The target is a putative pterin-4-alpha-carbinolamine dehydratase from Chloroflexota.

Target sequence: MPAELVKLADEEVQAHLKRLPHWEIDNGMLQRRFTLPSFPSTMFFACAVAHVAEVGQHHPDLNISYNNIAVRFVTHTAGGITVKDFEMAQKVDELWNTFD

Starting nanobody, numbered sequentially along the chain: EVQLVESGGGVVQPGRSLRLSCAASGFTLYAFAMHWVRQAPGKGLEWIGNILSGFPAEYNPSLKSLVTISRDDSTNTLYLQMNSLRAEDTAIYYCAREDPYAYGNPRGVDNLDSWGKGTLVTVSS

This is the structural model for those sequences.
């Protein structure tokens, strides 16, 4: 079993979450909400996240409402949050830094 | 119980390289933030860097070109590679685990809750 796909215990999740100050655990998922200037820019960001997820072979739930998008990660096959979820969240943050 | 045991210290000549080891037990090293810290004779603690799976390693800017932190998950062992050693690198070198619940600057020594006993490196002609 790859270590990056092993379910993290609560204190291990906390050790990683500290590095991502804009992310939270909500309903067992690693989540960040983003607000963009317009619906088209929100949809463009959503598509960019989809590309990052496809490259990383690990896909989030996306919830879009007008100018807002929630990006949520979990590893269903592990039954919880894994290092892979945090790796992907970091990549989404890196992507976001290009969306000024 | 969390235990950390450093090894690989000793006397080395200036300009040489040295790799220190830190054997961890009682926890999965991969899943926690791990740090190296050193203390030169008569000086305070100097943070070297940290590593956490899924994130880039972070280093003290003054040491960044001289050190590399790595780990071997199969042996639950942390490493510090030091290159081009100088007399000023003489110190006791510690590995330490970051408290997952401590809030503060992760680039330093304030959040470390478990420490090894250290290994002495002496850089001498």
């Amino acid at each position: 079993m790859p270590a990056e796909l092993v379910k993290l215990a609560d204190e291990e999740v906390q050790a990683h979450l500290k590095r991502l100050p804009h992310w939270e655990i909500d309903n067992g998922m690693l989540q960040r909400r983003f607000t963009l200037p317009s619906f088209p820019s929100t949809m463009f960001f959503a598509c960019a996240v989809a590309h990052v997820a496809e490259v990383g072979q690990h896909h989030p739930d996306l919830n879009i409402s007008y100018n807002n998008i929630a990006v949520r990660f979990v590893t269903h096959t592990a039954g919880g949050i894994t290092v892979k979820d945090f790796e992907m969240a970091q990549k989404v943050d890196e992507l976001w830094n290009t969306f000024d | 119980e969390v235990q950390l045991v450093e090894s690989g210290g000793g006397v080395v000549q200036p300009g040489r390289s040295l790799r220190l080891s830190c054997a961890a037990s009682g926890f999965t090293l991969y899943a926690f933030a791990m740090h190296w810290v050193r203390q030169a004779p008569g000086k305070g603690l100097e943070w070297i860097g940290n590593i956490l799976s899924g994130f880039p390693a972070e280093y003290n800017p003054s040491l960044k070109s001289l050190v590399t932190i790595s780990r071997d998950d199969s042996t639950n062992t942390l490493y510090l590679q030091m290159n081009s050693l100088r007399a000023e690198d003489t110190a006791i070198y510690y590995c330490a685990r970051e408290d997952p619940y401590a809030y503060g600057n992760p680039r330093g020594v304030d959040n470390l809750d478990s420490w090894g006993k250290g290994t002495l490196v002496t850089v001498s002609s």

All structures and outcomes described here were computed rather than measured, and real binding may differ.

## Design 1: Tyr30 to Asn

With the starting nanobody as the reference, mutating Tyr30 to Asn in CDR1 was predicted to destabilize the complex severely. The tyrosine had rested against the target's loop residues Ala3 and Glu4 and against Val83 on a helix. Asparagine is shorter and more polar, so it probably could not cover that patch, although the mutant could not be placed reliably enough to check.

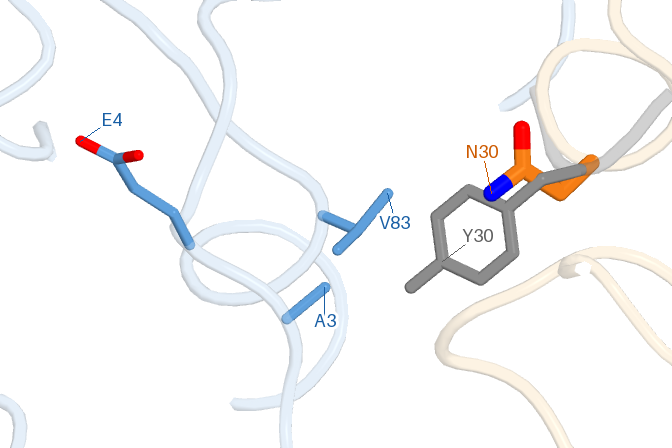
Tyr30 to Asn, with the old side chain in gray, the new one in orange, and target residues Ala3, Glu4 and Val83 in blue. In every panel, a dashed line is a polar contact in that particular model; a bond that most other predictions lack is treated as absent in the text.

## Design 2: Phe55 to Leu

Changing Phe55 to Leu in CDR2 made predicted affinity fall. The phenyl ring had lain across the target's His16, Arg19, Leu20, Phe86 and Gln90, bridging two helices. No dependable binding mode emerged with leucine. Since it is also hydrophobic, the loss suggested that the ring's size and flat shape mattered.

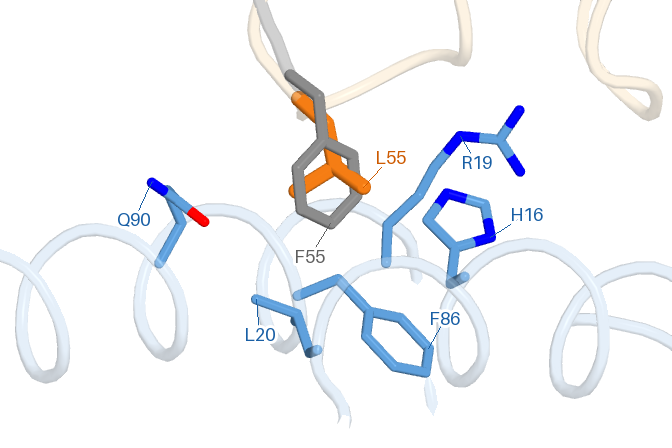
Phe55 to Leu beside target residues His16, Arg19, Leu20, Phe86 and Gln90.

## Design 3: Leu52 to Glu

The CDR2 mutation Leu52 to Glu underperformed the reference by a wide margin in silico. Leucine had packed against the target's His16 and Arg19. A glutamate near an arginine can look attractive, but this complex was too uncertain to show any pairing. The site may need a nonpolar surface, since a partly buried carboxylate pays heavily for shedding water.

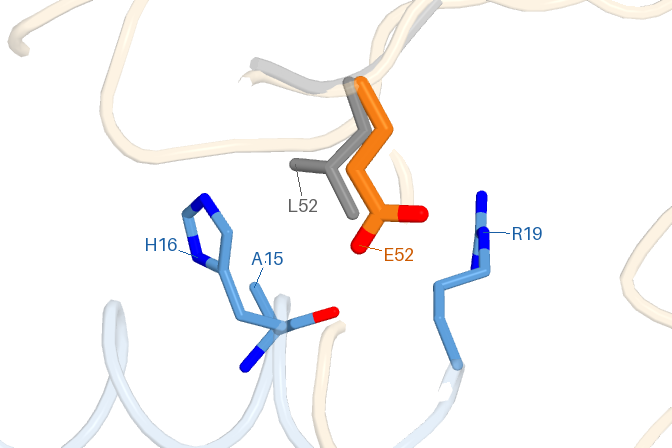
Leu52 to Glu, overlaid on the reference pose, with target residues Ala15, His16 and Arg19.

## Design 4: Ser53 to Thr

Mutating Ser53 to Thr in CDR2 was predicted to diminish binding. Serine had hydrogen bonded to the target's His16 through both backbone and side chain while touching Val83. Threonine kept the backbone bond and the Val83 contact but lost the side-chain bond, perhaps because its extra methyl group turned the hydroxyl away. A new backbone hydrogen bond from the binder's Gly54 to the target's Gln90 did not make up the difference.

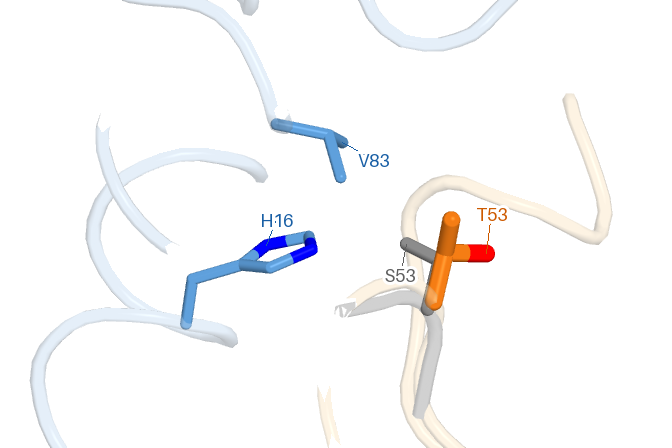
Ser53 to Thr next to the target's His16 and Val83.

## Design 5: Tyr30 to Lys

Predicted affinity fell sharply on changing Tyr30 to Lys in CDR1. The ring's packing against the target's Ala3, Glu4 and Val83 gave way to a poorly defined complex. Lysine could in principle pair with Glu4, but a flexible, charged chain was probably a poor substitute for a broad aromatic face.

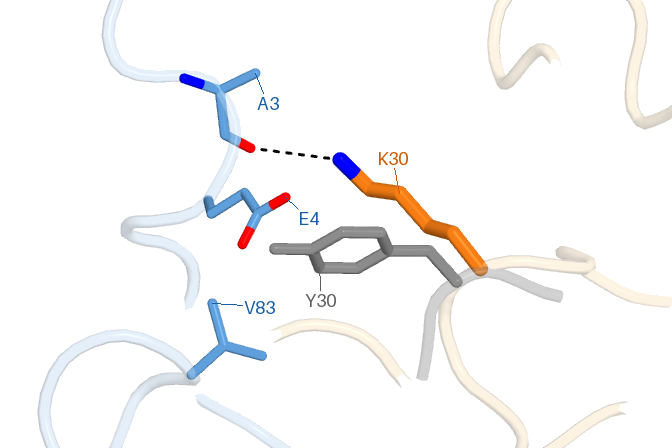
Tyr30 to Lys with target residues Ala3, Glu4 and Val83.

## Design 6: Glu98 to Tyr

In CDR3, Glu98 to Tyr was predicted to destabilize the complex greatly. Glutamate had formed salt bridges with the target's Lys18 and Arg19, neighboring positive charges on one helix. The mutant's position on the target was uncertain, but neutral tyrosine cannot make salt bridges, and their loss was the likeliest cause.

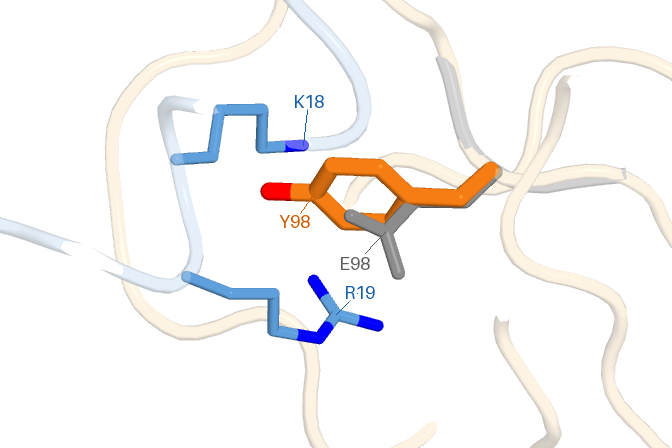
Glu98 to Tyr, superimposed on the reference pose, with the target's Lys18 and Arg19.

## Design 7: Tyr30 to Glu

The design carrying Tyr30 to Glu in CDR1 heavily underperformed in silico. It gave no trustworthy arrangement to compare with tyrosine's contacts at the target's Ala3, Glu4 and Val83. Besides removing the ring, the mutation may have brought a negative charge close to Glu4. Repulsion could not be the whole story, however, because asparagine and lysine had also fared badly.

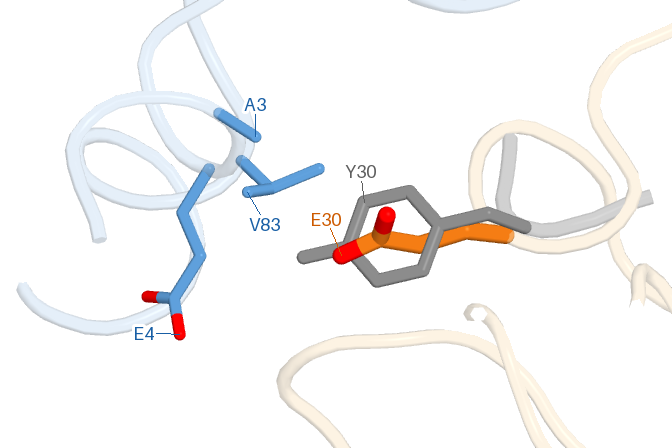
Tyr30 to Glu near Ala3, Glu4 and Val83 of the target.

## Design 8: Pro100 to Asp

Mutating Pro100 to Asp in CDR3 was predicted to diminish binding drastically. Proline had sat against Glu11, Gln14 and Ala15 on a target helix, and the mutant had no well-defined placement. Aspartate plausibly both loosened the loop and put a carboxylate beside the acidic Glu11.

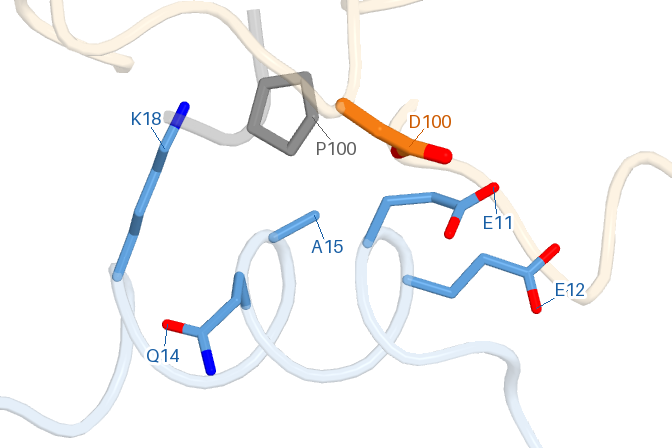
Pro100 to Asp with target residues Glu11, Glu12, Gln14, Ala15 and Lys18.

## Design 9: Pro100 to Glu

With Pro100 to Glu at the same CDR3 position, predicted affinity fell steeply. Proline's fit against the target's Glu11, Gln14 and Ala15 was again replaced by an uncertain complex. The longer acid did not rescue the design, which suggested that the trouble lay in the charge or the missing proline ring more than in reach.

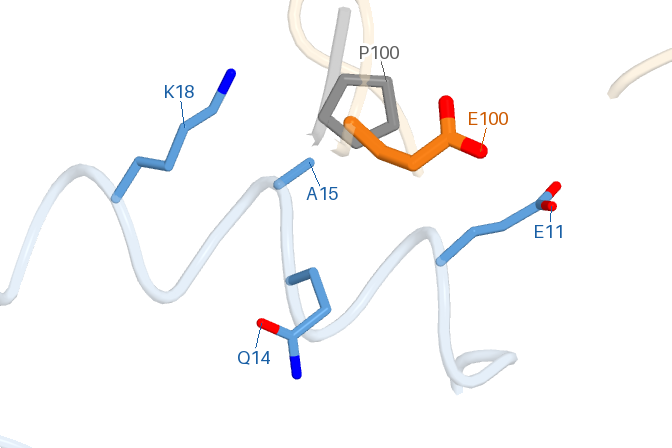
Pro100 to Glu alongside the target's Glu11, Gln14, Ala15 and Lys18.

## Design 10: Tyr30 to Val

The CDR1 mutation Tyr30 to Val was predicted to destabilize the complex strongly, so the starting nanobody remained the reference. Valine is nonpolar but probably too short to span the target's Ala3, Glu4 and Val83 as tyrosine had, though its own contacts could not be established. With polar, charged and small hydrophobic replacements all doing poorly, the large ring appeared to be the important feature.

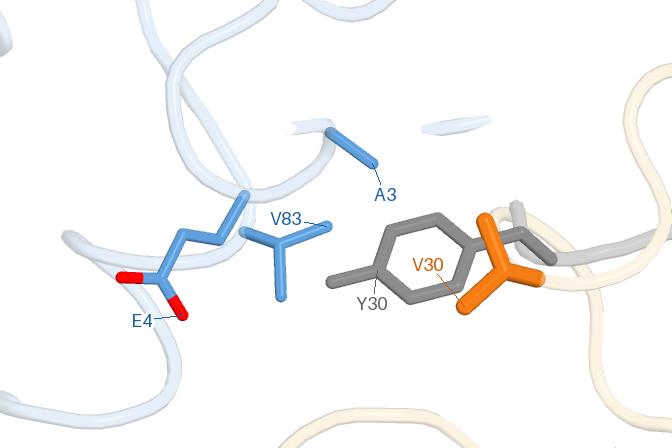
Tyr30 to Val beside target residues Ala3, Glu4 and Val83.

## Design 11: Ala31 to Tyr

Changing Ala31 to Tyr in CDR1 was predicted to boost binding greatly, and this design became the reference. Alanine had touched only the target's Glu12. Tyrosine kept that contact, reached Leu8 and Val83, and hydrogen bonded to the backbone of Ala3. It seemed to fill space that the methyl group had left open, with the ring covering hydrophobic side chains and the hydroxyl anchoring it to the target's loop.

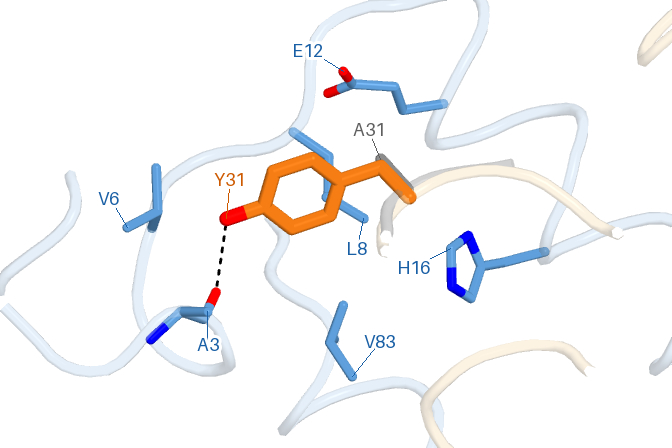
Ala31 to Tyr among target residues Ala3, Val6, Leu8, Glu12, His16 and Val83.

## Design 12: Gly54 to Val

Added on top of Tyr31, the CDR2 mutation Gly54 to Val outperformed the reference in silico and was carried forward. Glycine had only grazed the target's Val83, Glu87 and Gln90, whereas valine packed against Val83 and Glu87.

Nearby binder contacts shifted as well. Ser53 gained packing against the target's His16 but lost its backbone hydrogen bond to that residue and its contact with Val83, while Tyr30 lost touch with the target's Ala3. The added nonpolar surface against the helix apparently outweighed those losses.

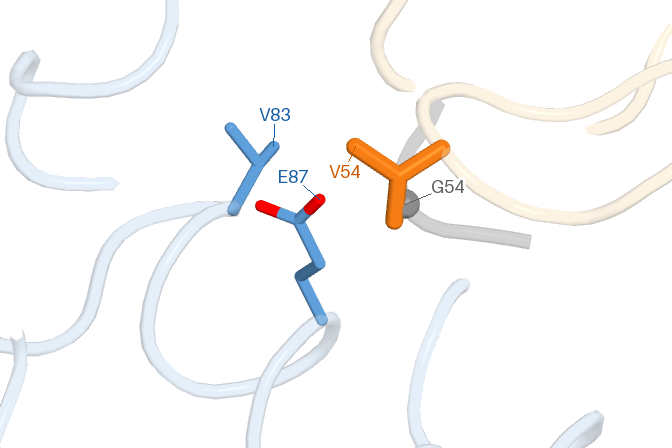
Gly54 to Val with the target's Val83 and Glu87.

## Design 13: Pro100 to Asn

Against the reference now holding Tyr31 and Val54, Pro100 to Asn in CDR3 made predicted affinity fall. Asparagine hydrogen bonded to the backbone of the target's Glu11 and still touched Ala15, but gave up proline's packing against Glu11 and Gln14. Because even a neutral replacement fell short, proline's shape and rigidity probably mattered in their own right.

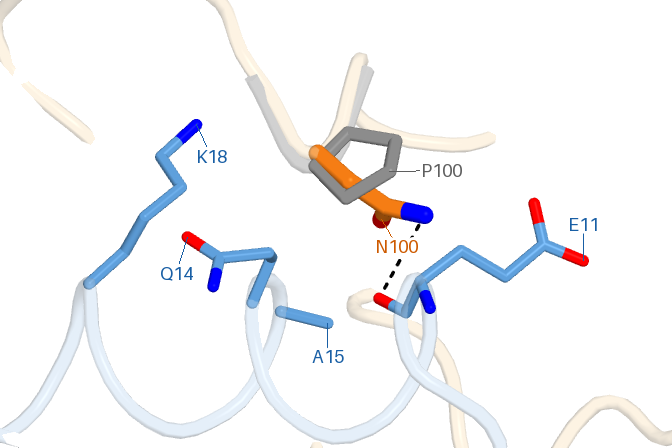
Pro100 to Asn near target residues Glu11, Gln14, Ala15 and Lys18.

## Design 14: Phe55 to Leu

Repeated in the Tyr31 and Val54 background, Phe55 to Leu in CDR2 underperformed in silico once more. In this reference the ring contacted the target's His16, Arg19, Leu20 and Gln90, while leucine retained only Arg19 and Gln90. The binder's Pro56 picked up packing against Gln90, and its Glu58 formed a salt bridge with Arg19. These gains seemingly could not replace the ring's coverage of His16 and Leu20.

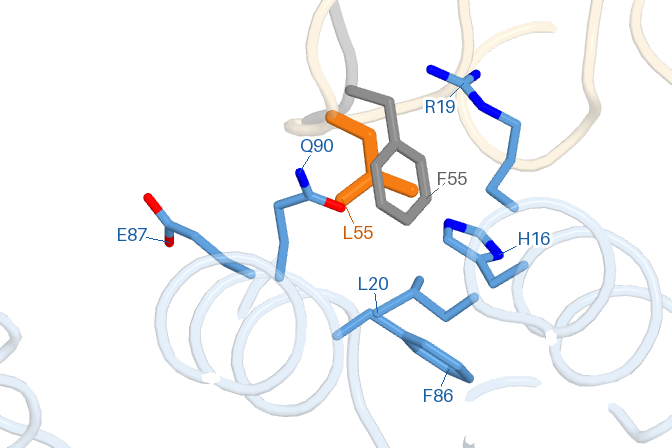
Phe55 to Leu with target residues His16, Arg19, Leu20, Phe86, Glu87 and Gln90.

## Design 15: Pro56 to Ser

Mutating Pro56 to Ser in CDR2 left predicted affinity essentially unchanged, and the reference kept its proline. That residue had only brushed the target's Gln90, and serine made no consistent contact with the target. This fitted a position at the edge of the interface, where neither side chain contributed much.

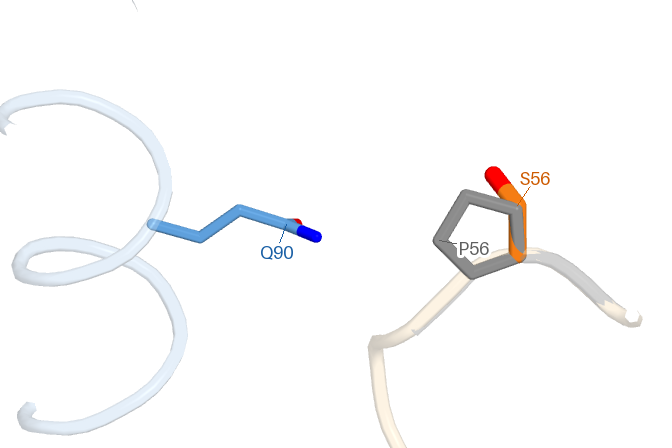
Pro56 to Ser and the target's Gln90.

## Design 16: Phe32 to Tyr

The CDR1 mutation Phe32 to Tyr performed on a par with the reference in silico and was not kept. Both rings lay against the target's Glu11 and Glu12, and tyrosine added a hydrogen bond to Glu11. Such a bond often just replaces ones that both partners made with water, which may explain why it brought no clear benefit.

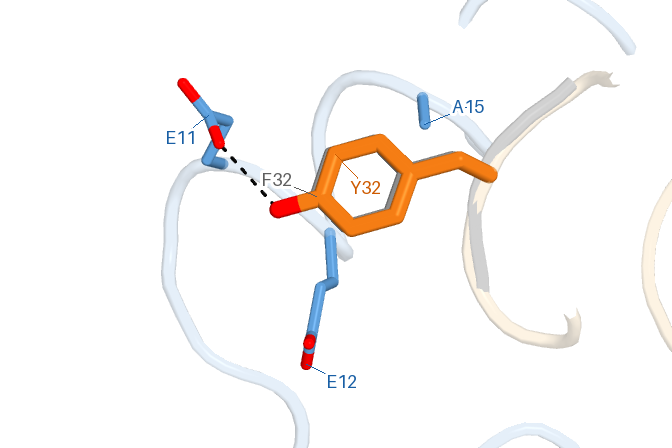
Phe32 to Tyr beside target residues Glu11, Glu12 and Ala15.

## Design 17: Tyr101 to Arg

Changing Tyr101 to Arg in CDR3 was predicted to diminish binding severely. Tyrosine had packed against the target's Glu11 and Gln14, whereas arginine made only glancing contact with Glu11 and formed no salt bridge. Although this stretch of helix is acidic, it appeared to gain more from a ring lying against it than from an opposite charge nearby.

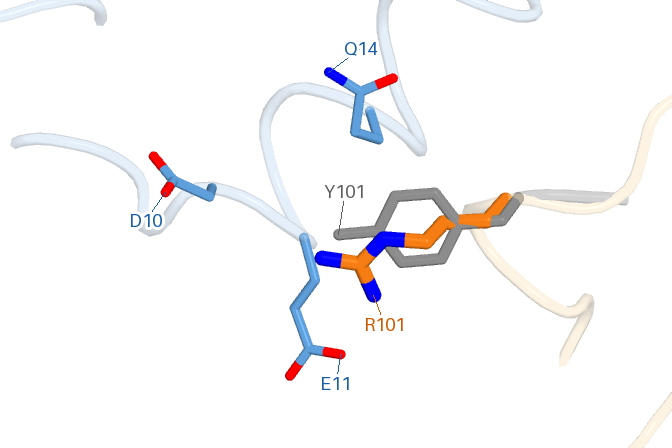
Tyr101 to Arg with the target's Asp10, Glu11 and Gln14.

## Design 18: Asp99 to Ile

Predicted affinity fell a long way with Asp99 to Ile in CDR3. The backbone hydrogen bond from this position to the target's Lys18 survived, and the binder's Tyr30 even gained packing against the target's Val83, so the contacts did not explain the result. One possibility is that aspartate helped CDR3 hold its shape in a way that a branched hydrophobic residue could not.

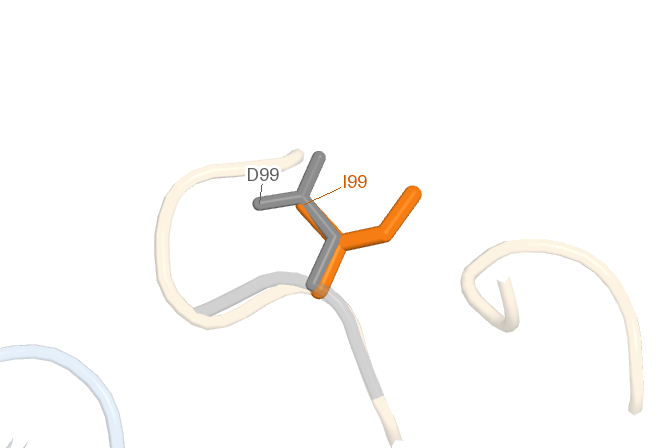
Asp99 to Ile, with no target residue near enough to be shown.

## Design 19: Pro106 to Ile

The CDR3 mutation Pro106 to Ile was predicted to stabilize the complex and joined Tyr31 and Val54 in the reference. Proline had scarcely reached the target's Arg19, but isoleucine packed against both Lys18 and Arg19. Those side chains have long hydrocarbon stems, which likely suited a nonpolar neighbor.

Elsewhere, the binder's Tyr30 and Ser53 regained their contacts with the target's Ala3 and Val83, respectively, while its Leu52 lost contact with Arg19. Some of the benefit may therefore have come from a small adjustment across the interface.

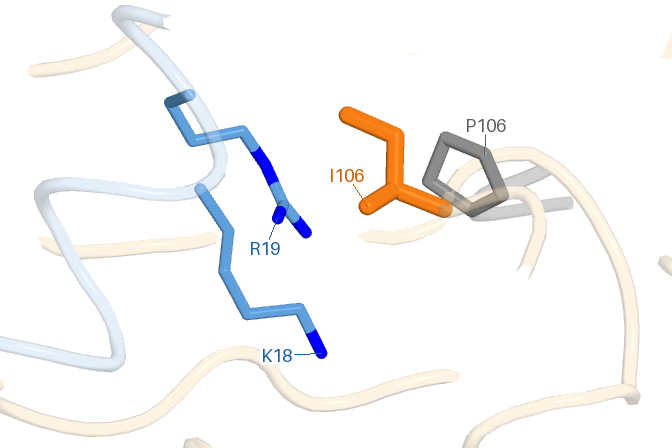
Pro106 to Ile next to target residues Lys18 and Arg19.

## The best design and what the predictions favor

Design 19 was the best overall. It combined Ala31 to Tyr, Gly54 to Val and Pro106 to Ile, and far outperformed the starting nanobody in silico.

Final sequence: EVQLVESGGGVVQPGRSLRLSCAASGFTLYYFAMHWVRQAPGKGLEWIGNILSVFPAEYNPSLKSLVTISRDDSTNTLYLQMNSLRAEDTAIYYCAREDPYAYGNIRGVDNLDSWGKGTLVTVSS

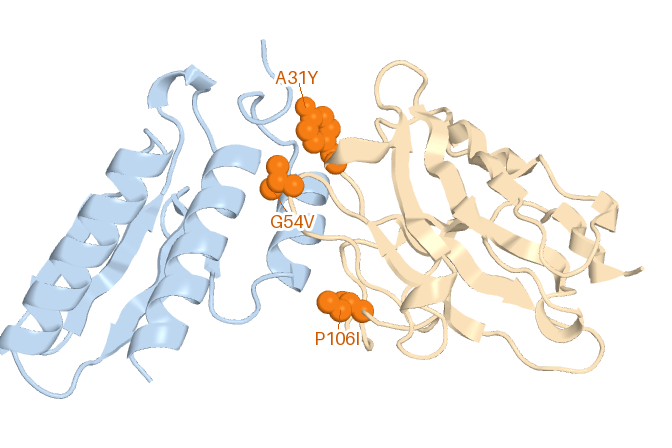
The whole final complex, with the target in pale blue, the binder in pale orange, and the side chains of Tyr31, Val54 and Ile106 as orange spheres.

In CDR1, the predictions favored large aromatic residues. Tyr30 and Tyr31 covered the target's patch around Ala3 and Val83, with Tyr31 also reaching Leu8 and hydrogen bonding to the loop backbone. Position 32 accepted either phenylalanine or tyrosine. In CDR2, they favored nonpolar Leu52 and a small hydrogen-bonding Ser53 at the target's His16, a compact hydrophobic Val54 against Val83 and Glu87, and the ring of Phe55 bridging the helices. Position 56 tolerated serine as well as proline.

In CDR3, the preferred residues were rigid Pro100 and aromatic Tyr101 along the target's Glu11 and Gln14. The target's Lys18 and Arg19 were best met by a combination of salt bridges from Glu98, nonpolar packing from Ile106, and backbone hydrogen bonds to Lys18 from Asp99 and Ala102.

The predictions argued against giving up the rings at binder positions 30, 55, 100 and 101, removing the acids at 98 and 99, placing an acid at 52 or 100, or adding a branch at 53. An extra hydrogen bond or a seemingly complementary charge was not enough by itself. Predicted affinity rose where a small residue with little contact gave way to one that packed against more of the target.